# A nanobody against a YciI family protein from Flavobacteriaceae

A lone tryptophan marks the site considered here, on a YciI family protein from Flavobacteriaceae. It lies in a loop, within a surface that also takes in helices, strands and a second loop of mixed hydrophobic and polar character.

Target sequence: METNLFINYLTLTDKYKDPDNWTQEVKQVIEAHGEFLNSLGNKGTLIFAGRTVLNPEDENLFGITVIKATTIDEAKQLFKNDPAIKANVQQSVVLPFSLGIQFFTNLKQ

Starting nanobody: QVQLVESGGGLVQPGGSLRLSCAASGSTSNIYAMGWYRQAPGEQRESVASMINNMPPKYADSVKGRFTISRDNAKNTVALQMNSLKPEDTAVYYCHASVLRRWYSDFYWGQGTQVTVSS

Structure prediction before any mutation:
Amino acid sequence: METNLFINYLTLTDKYKDPDNWTQEVKQVIEAHGEFLNSLGNKGTLIFAGRTVLNPEDENLFGITVIKATTIDEAKQLFKNDPAIKANVQQSVVLPFSLGIQFFTNLKQ
Amino acid sequence: QVQLVESGGGLVQPGGSLRLSCAASGSTSNIYAMGWYRQAPGEQRESVASMINNMPPKYADSVKGRFTISRDNAKNTVALQMNSLKPEDTAVYYCHASVLRRWYSDFYWGQGTQVTVSS
């Protein structure tokens, strides 16, 4: 069976670009988002995830998550279960992705 | 836990200057940004100036050319030099620090220092 890669491009929704709205409840949603990503990793679905290290109001703040799936519809369905998306803390664009070059072992140094 | 202590606020005439200072203490190893926000009564807190590690300072349009932020990363301090002050700059000024966590950023605020610009 052929599997493909998809990238989930994540940005904050407008309300949460204001640091004053980052309550403990919102932080708990993002922790649940992290546990959701960990579960995908343990199933072999998640390839990698990361984010830019910027403040919430910065227009260049984004996160990415790269997963394996058969179709884009399957990938979109997976991310609908993301707690951050369900709570409207983050918003998502899912696109086909090609992993061109990788040297993840260089992080071991 | 990060603790932030501001100083340097006060009363000044229009056209005057003030220098705000802030020191961070506690668990400071993952601070990636420090800066200043302000809040006038009945309004939302707004960003004034910030420094993210190894990037140029960023300023609100209303203060560009008048305010200068500086940061000493070794001492975890940040300062805001405020020149050509206007009545519209009257607010409580809060020091802020951003701390990198695995899934999100933590934001810490000082208690605030009052700046009043009045003739």
């Amino acid at each position: 069976m052929e599997t493909n890669l998809f990238i989930n491009y994540l940005t904050l929704t407008d309300k949460y670009k204001d640091p004053d709205n980052w309550t403990q409840e919102v932080k708990q949603v993002i922790e649940a988002h992290g546990e959701f990503l960990n579960s995908l990793g343990n199933k072999g679905t998640l390839i990698f995830a990361g984010r830019t290290v910027l403040n919430p109001e910065d227009e260049n703040l984004f996160g990415i998550t790269v997963i394996k799936a058969t179709t884009i519809d399957e990938a979109k369905q997976l991310f609908k279960n993301d707690p951050a998306i369900k709570a409207n803390v983050q918003q998502s664009v899912v696109l086909p992705f090609s992993l061109g070059i990788q040297f993840f072992t260089n992080l071991k140094q | 836990q990060v603790q932030l202590v501001e100083s340097g606020g006060g009363l000044v005439q229009p056209g005057g200057s003030l220098r705000l200072s802030c020191a961070a203490s506690g668990s400071t190893s993952n601070i990636y940004a420090m800066g200043w926000y302000r809040q006038a009564p009945g309004e939302q807190r707004e960003s004034v100036a910030s420094m993210i590690n190894n990037m140029p300072p960023k300023y609100a349009d209303s203060v560009k050319g008048r305010f200068t932020i500086s940061r000493d990363n070794a001492k975890n301090t940040v300062a805001l030099q405020m020149n050509s002050l206007k009545p519209e700059d009257t607010a409580v000024y809060y020091c802020h620090a951003s701390v990198l966590r695995r899934w999100y950023s933590d934001f810490y605020w000082g208690q605030g220092t009052q700046v009043t610009v009045s003739s």

All structures and outcomes here are computed, and none is measured. Numbering is sequential along each chain and follows no antibody scheme.

In the starting model, the binder's CDR3 reaches the target's tryptophan, W22, along with helical K27 to G34 and strand residue R51. Binder Y32, I52, S98 and L100 meet the target loop at V53 to N55, while framework Y37 and R45 touch target P19, D20 and E57. Each variant carries mutations in the template, meaning the best binder so far, and is compared with it.

## 1. Y32R and Y104R

Y32R and Y104R are predicted to make the nanobody bind far worse. In the template, Y32 of CDR1 lies against target V53 and L54, and Y104 of CDR3 against target K27, I30 and E31; both also form hydrogen bonds. The variant cannot be placed reliably. Flexible, charged arginines probably replace these rings poorly, although their separate effects are unknown.

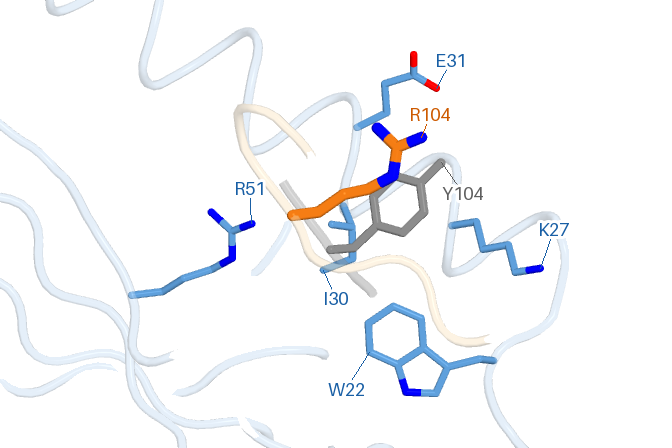
Y104R near target W22, K27, I30, E31 and R51, with the old side chain gray, the new one orange and target residues blue. Here and below, any dashes link polar atoms that lie close in one sampled model; the text follows the consensus of the predictions, so the two can differ.

## 2. I52S, S98H and W103V

Judged against the template, I52S, S98H and W103V confer diminished predicted binding. The original residues cover target L54, hydrogen-bond to target N55 and rest on target G34, respectively. No dependable model of the complex emerges. Lost hydrophobic surface at 52 and 103, or crowding at 98, could be responsible.

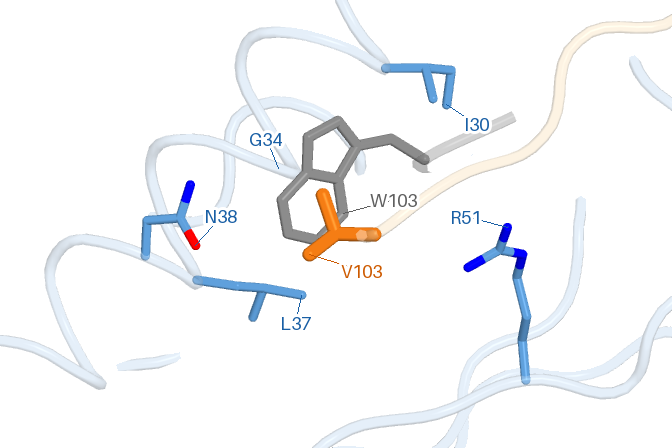
W103V near target I30, G34, L37, N38 and R51.

## 3. R102I

The computed binding call for R102I is essentially unchanged. This CDR3 arginine only grazes target N38 and R51, and isoleucine still brushes R51, while binder Y104 gains contact with target W22. The charge at 102 appears dispensable, but the template stays.

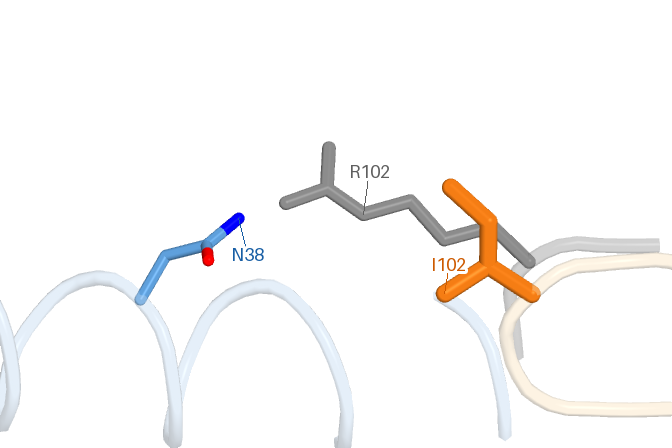
R102I beside target N38.

## 4. M55L

With M55L in place, the target is predicted to be engaged about as well as before. Both hydrophobic side chains merely skim target L54 from CDR2, so the exchange has little to act on and is not adopted.

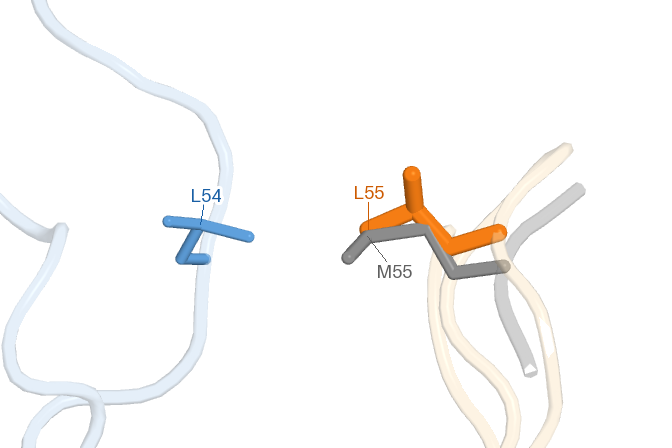
M55L beside target L54.

## 5. S98A, R101N and S105N

S98A, R101N and S105N make the modelled binding worse. Alanine lacks the hydroxyl that links binder S98 to target N55, and binder Y104 loses its hydrogen bond to target E31. N101 keeps the backbone bond to target R51, N105 finds the backbone of target T52, and further bonds appear elsewhere. Added hydrogen bonds evidently do not guarantee a better design.

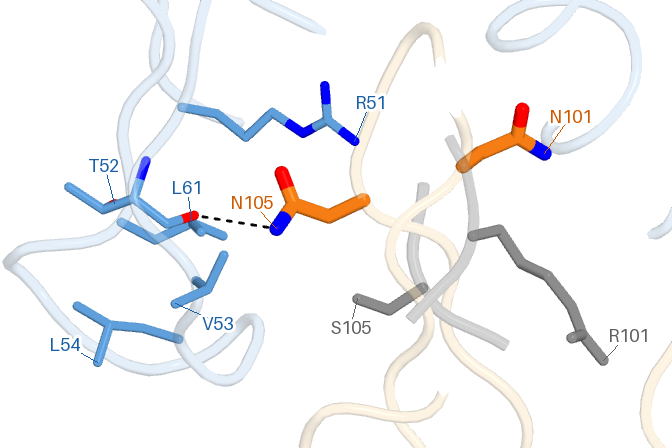
S105N and R101N near target R51, T52, V53 and L54.

## 6. A33V

Relative to the template, A33V confers no real change in predicted binding and is set aside. The larger CDR1 side chain settles against target N55, and binder Y37 against target E57, but binder I52 leaves target L54. These shifts may cancel.

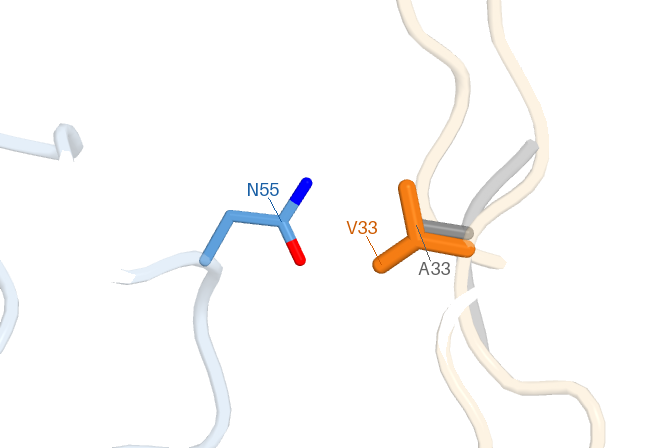
A33V beside target N55.

## 7. Y32L, I52R and D106S

For Y32L, I52R and D106S, the predicted binding is greatly weakened, and no trustworthy arrangement is found. The mutations remove the ring over target V53 and L54, put a charge where isoleucine met L54, and delete the acid paired with target K27. Any of these could contribute.

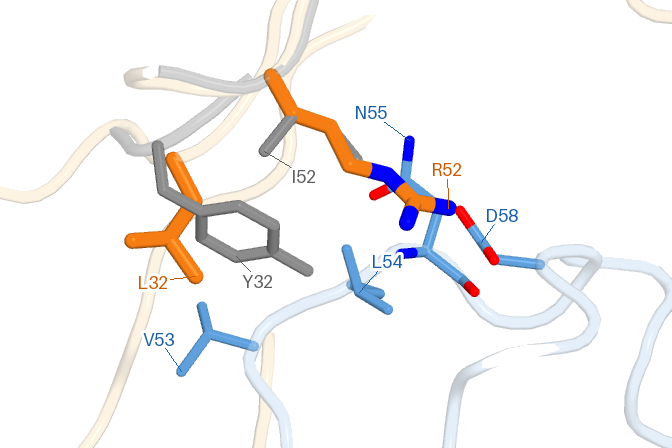
I52R and Y32L near target V53, L54, N55 and D58, with the variant laid onto the earlier design's pose.

## 8. I52Y, D106E and F107W

With I52Y, D106E and F107W, the target is expected to be engaged about equally well, so the template stands. Y52 extends from target L54 to N55 and bonds to the latter's backbone, while W107 covers target W22 and P56 as phenylalanine did. However, E106 drops the salt bridge to target K27, and binder R101 loses its backbone bond to target R51. The gains may offset the losses.

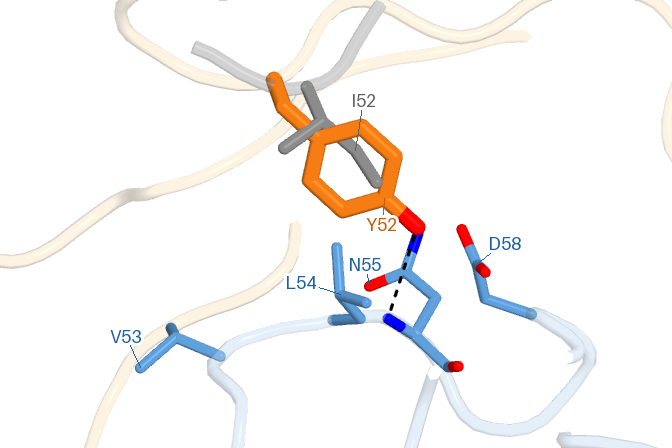
I52Y near target V53, L54, N55 and D58.

## 9. S98N, L100R and F107L

S98N, L100R and F107L make no appreciable difference to predicted binding and are not retained. Asparagine preserves the hydrogen bond to target N55, and R100 lies on target V53, presumably through its aliphatic stem. L107 keeps target P56 but trades W22 for P19, while binder Y104 takes up W22. The main roles thus remain filled.

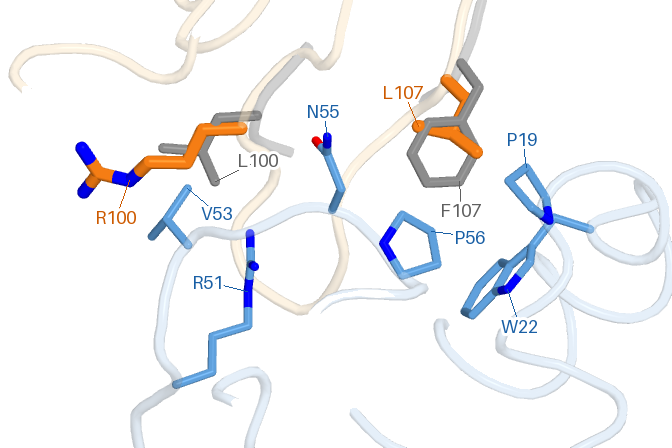
F107L and L100R near target P19, W22, R51, V53 and P56.

## 10. A33G and F107I

Judged against the template, A33G and F107I confer improved predicted binding, and the variant becomes the new template. Glycine gives up a marginal contact with target N55, and I107 holds target P56 while releasing W22. Binder Y104 gains W22 but loses its bond to target E31, and binder S105 bonds to the backbone of target L54. Smaller residues may let CDR3 settle differently, though neither mutation is tested alone.

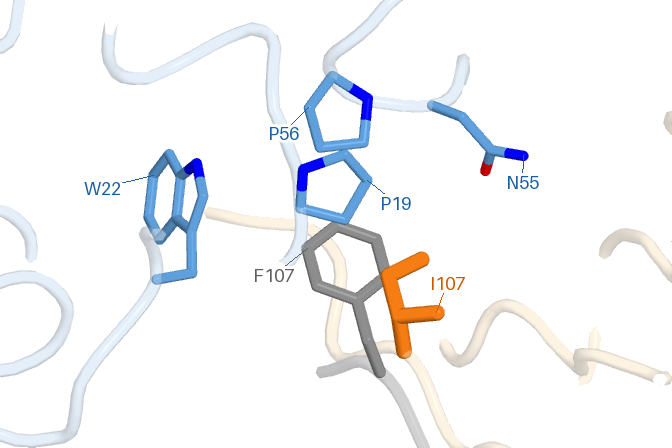
F107I near target P19, W22, N55 and P56.

## 11. Y32T and S98E

The computed call for Y32T and S98E is weakened binding. Threonine scarcely reaches target V53, losing the tyrosine's packing and its hydrogen bonds to target L54 and N55. Glutamate fails to keep the serine's bond to N55, and binder S105 also releases the L54 backbone. A looser hold on this target loop is the likely cost.

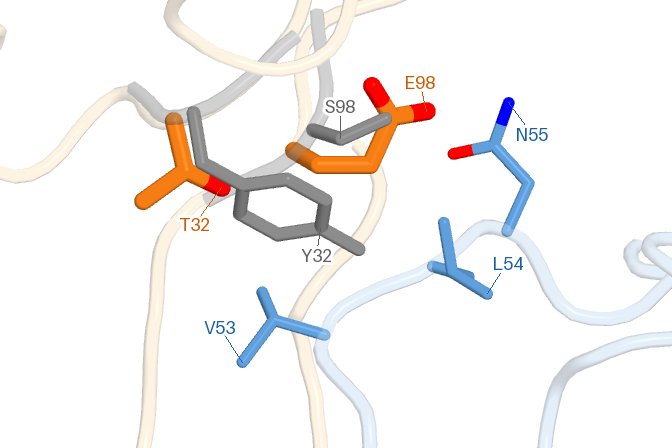
Y32T and S98E near target V53, L54 and N55.

## 12. M55L, L100W and R102I

With M55L, L100W and R102I in place, the target is predicted to be engaged better, and all three are carried forward. W100 offers target V53 a broader surface, I102 forms a backbone bond to target R51, and binder W103 gains target A49. L55 only skims target L54, on which binder I52 no longer packs. M55L and R102I were each neutral earlier, which suggests a role for L100W without isolating it.

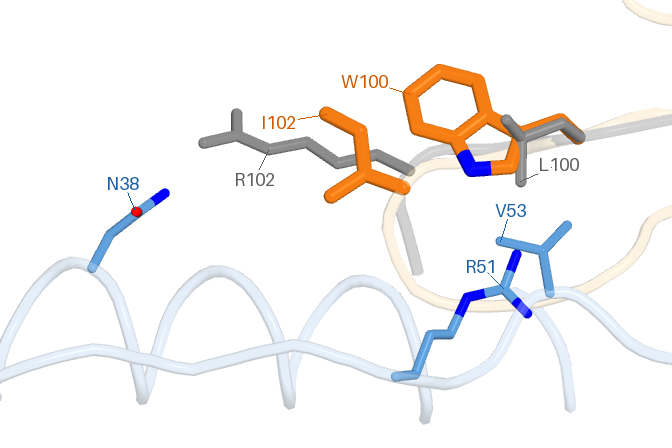
L100W and R102I near target N38, R51 and V53.

## 13. Y104D

Y104D makes the predicted binding far worse, leaving no reliable placement. In the current template, the tyrosine nestles among target W22, K27, I30 and E31, with a hydrogen bond to E31 and a backbone bond to target R51. Aspartate is probably too short and polar for this space, and its charge may repel E31.

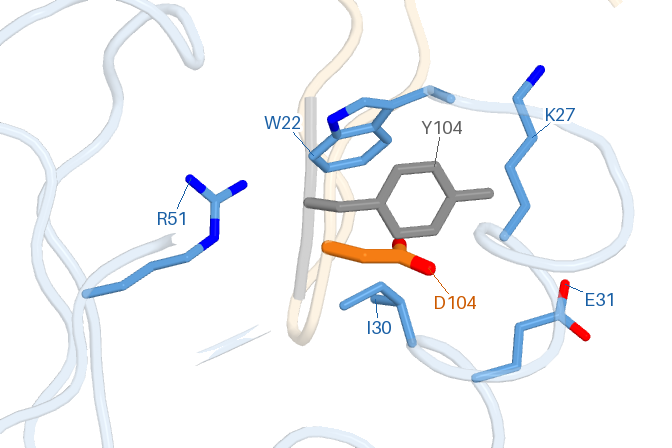
Y104D near target W22, K27, I30, E31 and R51.

## 14. Y32F

Compared with the template, Y32F confers improved predicted binding and is adopted. Phenylalanine keeps the packing on target V53 and L54 but forms neither hydrogen bond, to the L54 backbone or to N55. The ring therefore seems to be what matters; the hydroxyl's bonds may not repay the cost of shedding water.

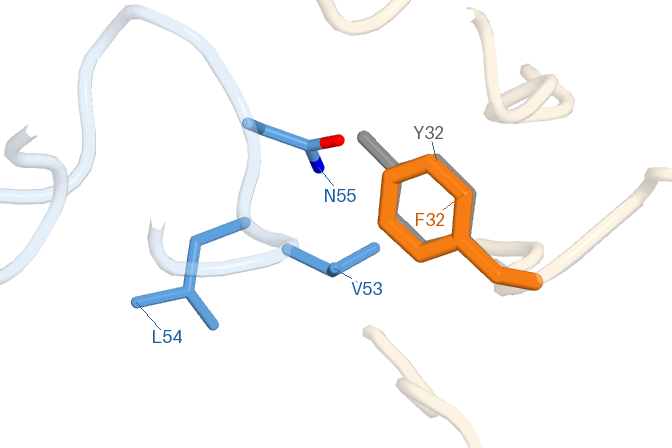
Y32F near target V53, L54 and N55.

## 15. I52T, S105P and D106E

For I52T, S105P and D106E, the computed binding is greatly weakened. Position 52 stays peripheral, and E106 keeps the salt bridge to target K27. Proline touches target P56 but cannot make the serine's bonds to target R51 and L54. Binder R101 and Y104 also lose their backbone bonds to R51, despite new contacts from W100, R101 and W103. Proline may distort CDR3, though it is not tested alone.

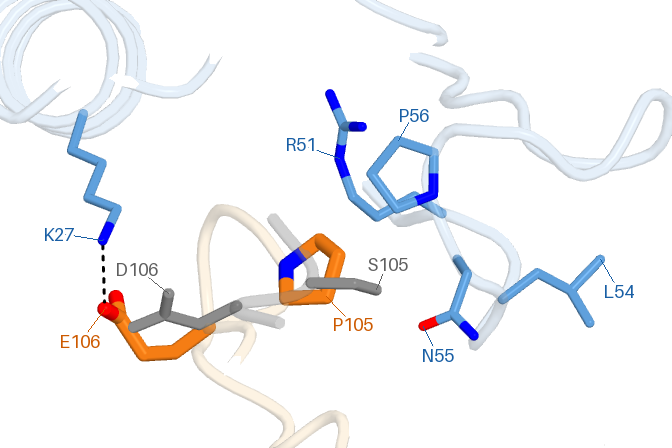
S105P and D106E near target K27, R51, L54, N55 and P56.

## 16. F32I, R101V and S105N

With F32I, R101V and S105N, the target is predicted to be engaged less well. I32 loses target L54 and only grazes V53, and binder W109 leaves target P19. V101 retains the backbone bond to target R51, while N105 keeps the serine's partners and adds target N55. Lost packing plausibly outweighs the polar gains, though losing the arginine may also count.

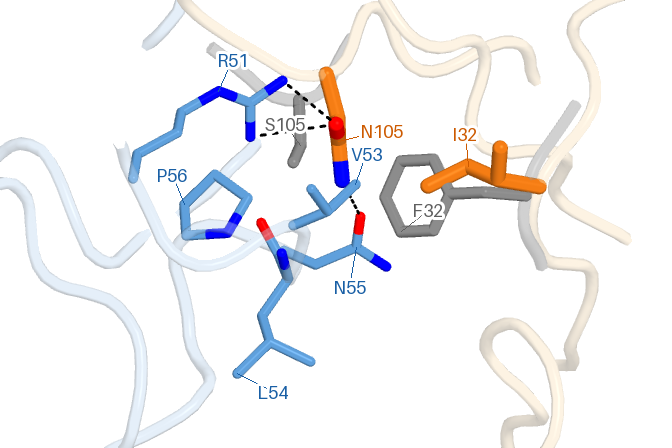
S105N and F32I near target R51, V53, L54 and N55.

## 17. R101G

R101G is predicted to make the nanobody bind far worse. The backbone bond to target R51 survives and binder Y104 regains its bond to target E31, but binder W103 and W109 lose target A49 and P19, respectively. The contacts at 101 itself do not explain the drop; glycine may leave CDR3 too flexible.

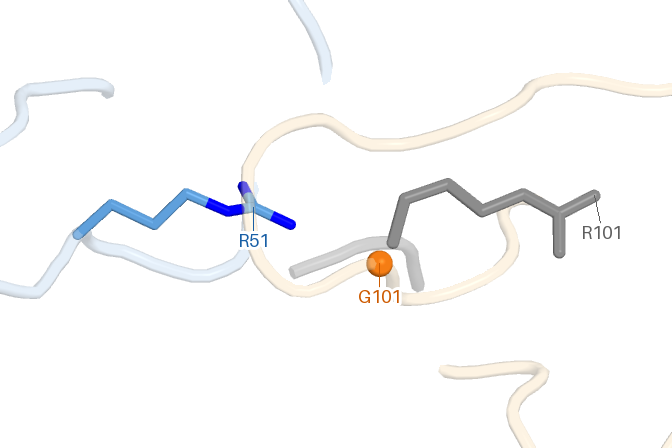
R101G beside target R51.

## 18. L55Q, R101K and S105R

Judged against the template, L55Q, R101K and S105R confer greatly diminished predicted binding, with no credible docking. L55 is peripheral and lysine preserves the charge at 101. Arginine at 105, however, puts a bulky cation where serine bonds to target R51 and the L54 backbone. Crowding and repulsion are plausible but unproven causes.

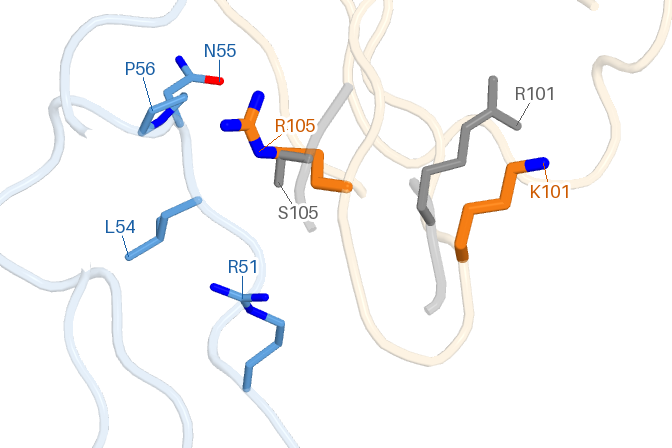
S105R and R101K near target R51, L54, N55 and P56.

## What the target asks of a binder

The best design is variant 14, which carries Y32F, A33G, M55L, L100W, R102I and F107I. It is predicted to bind far better than the starting nanobody, with moderate confidence in the modelled interface.

Final nanobody: QVQLVESGGGLVQPGGSLRLSCAASGSTSNIFGMGWYRQAPGEQRESVASMINNLPPKYADSVKGRFTISRDNAKNTVALQMNSLKPEDTAVYYCHASVWRIWYSDIYWGQGTQVTVSS

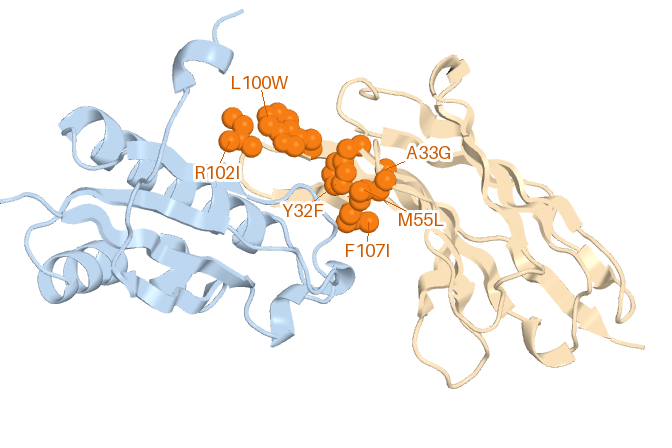
The final complex, with the target pale blue, the binder pale orange and side chains that differ from the start as orange spheres.

The predictions favor aromatic cover of the target's hydrophobic patches: binder F32 on V53 and L54, Y104 against W22, K27 and I30, W100 on V53, and W103 across H33, G34, L37 and A49. Single mutations support the first two most directly. Binder I107 and W109 cover the target's prolines, and the small G33 accompanies I107 in an improved variant.

The favored polar contacts come from compact side chains and the backbone. Binder S98 bonds to target N55, S105 to target R51 and L54, and the backbone at 101, 102 and 104 to R51. Binder D106, Y37 and K58 pair with target K27, E57 and D58, respectively. Binder positions 55 and 102 appear tolerant of substitution.

The predictions argue most clearly against aspartate at binder position 104 and glycine at 101. With less certainty, since these mutations come only in combinations, they also disfavor nonaromatic residues at 32, valine at 103, replacing the serine at 105, and giving up the hydrogen bond from 98 to target N55.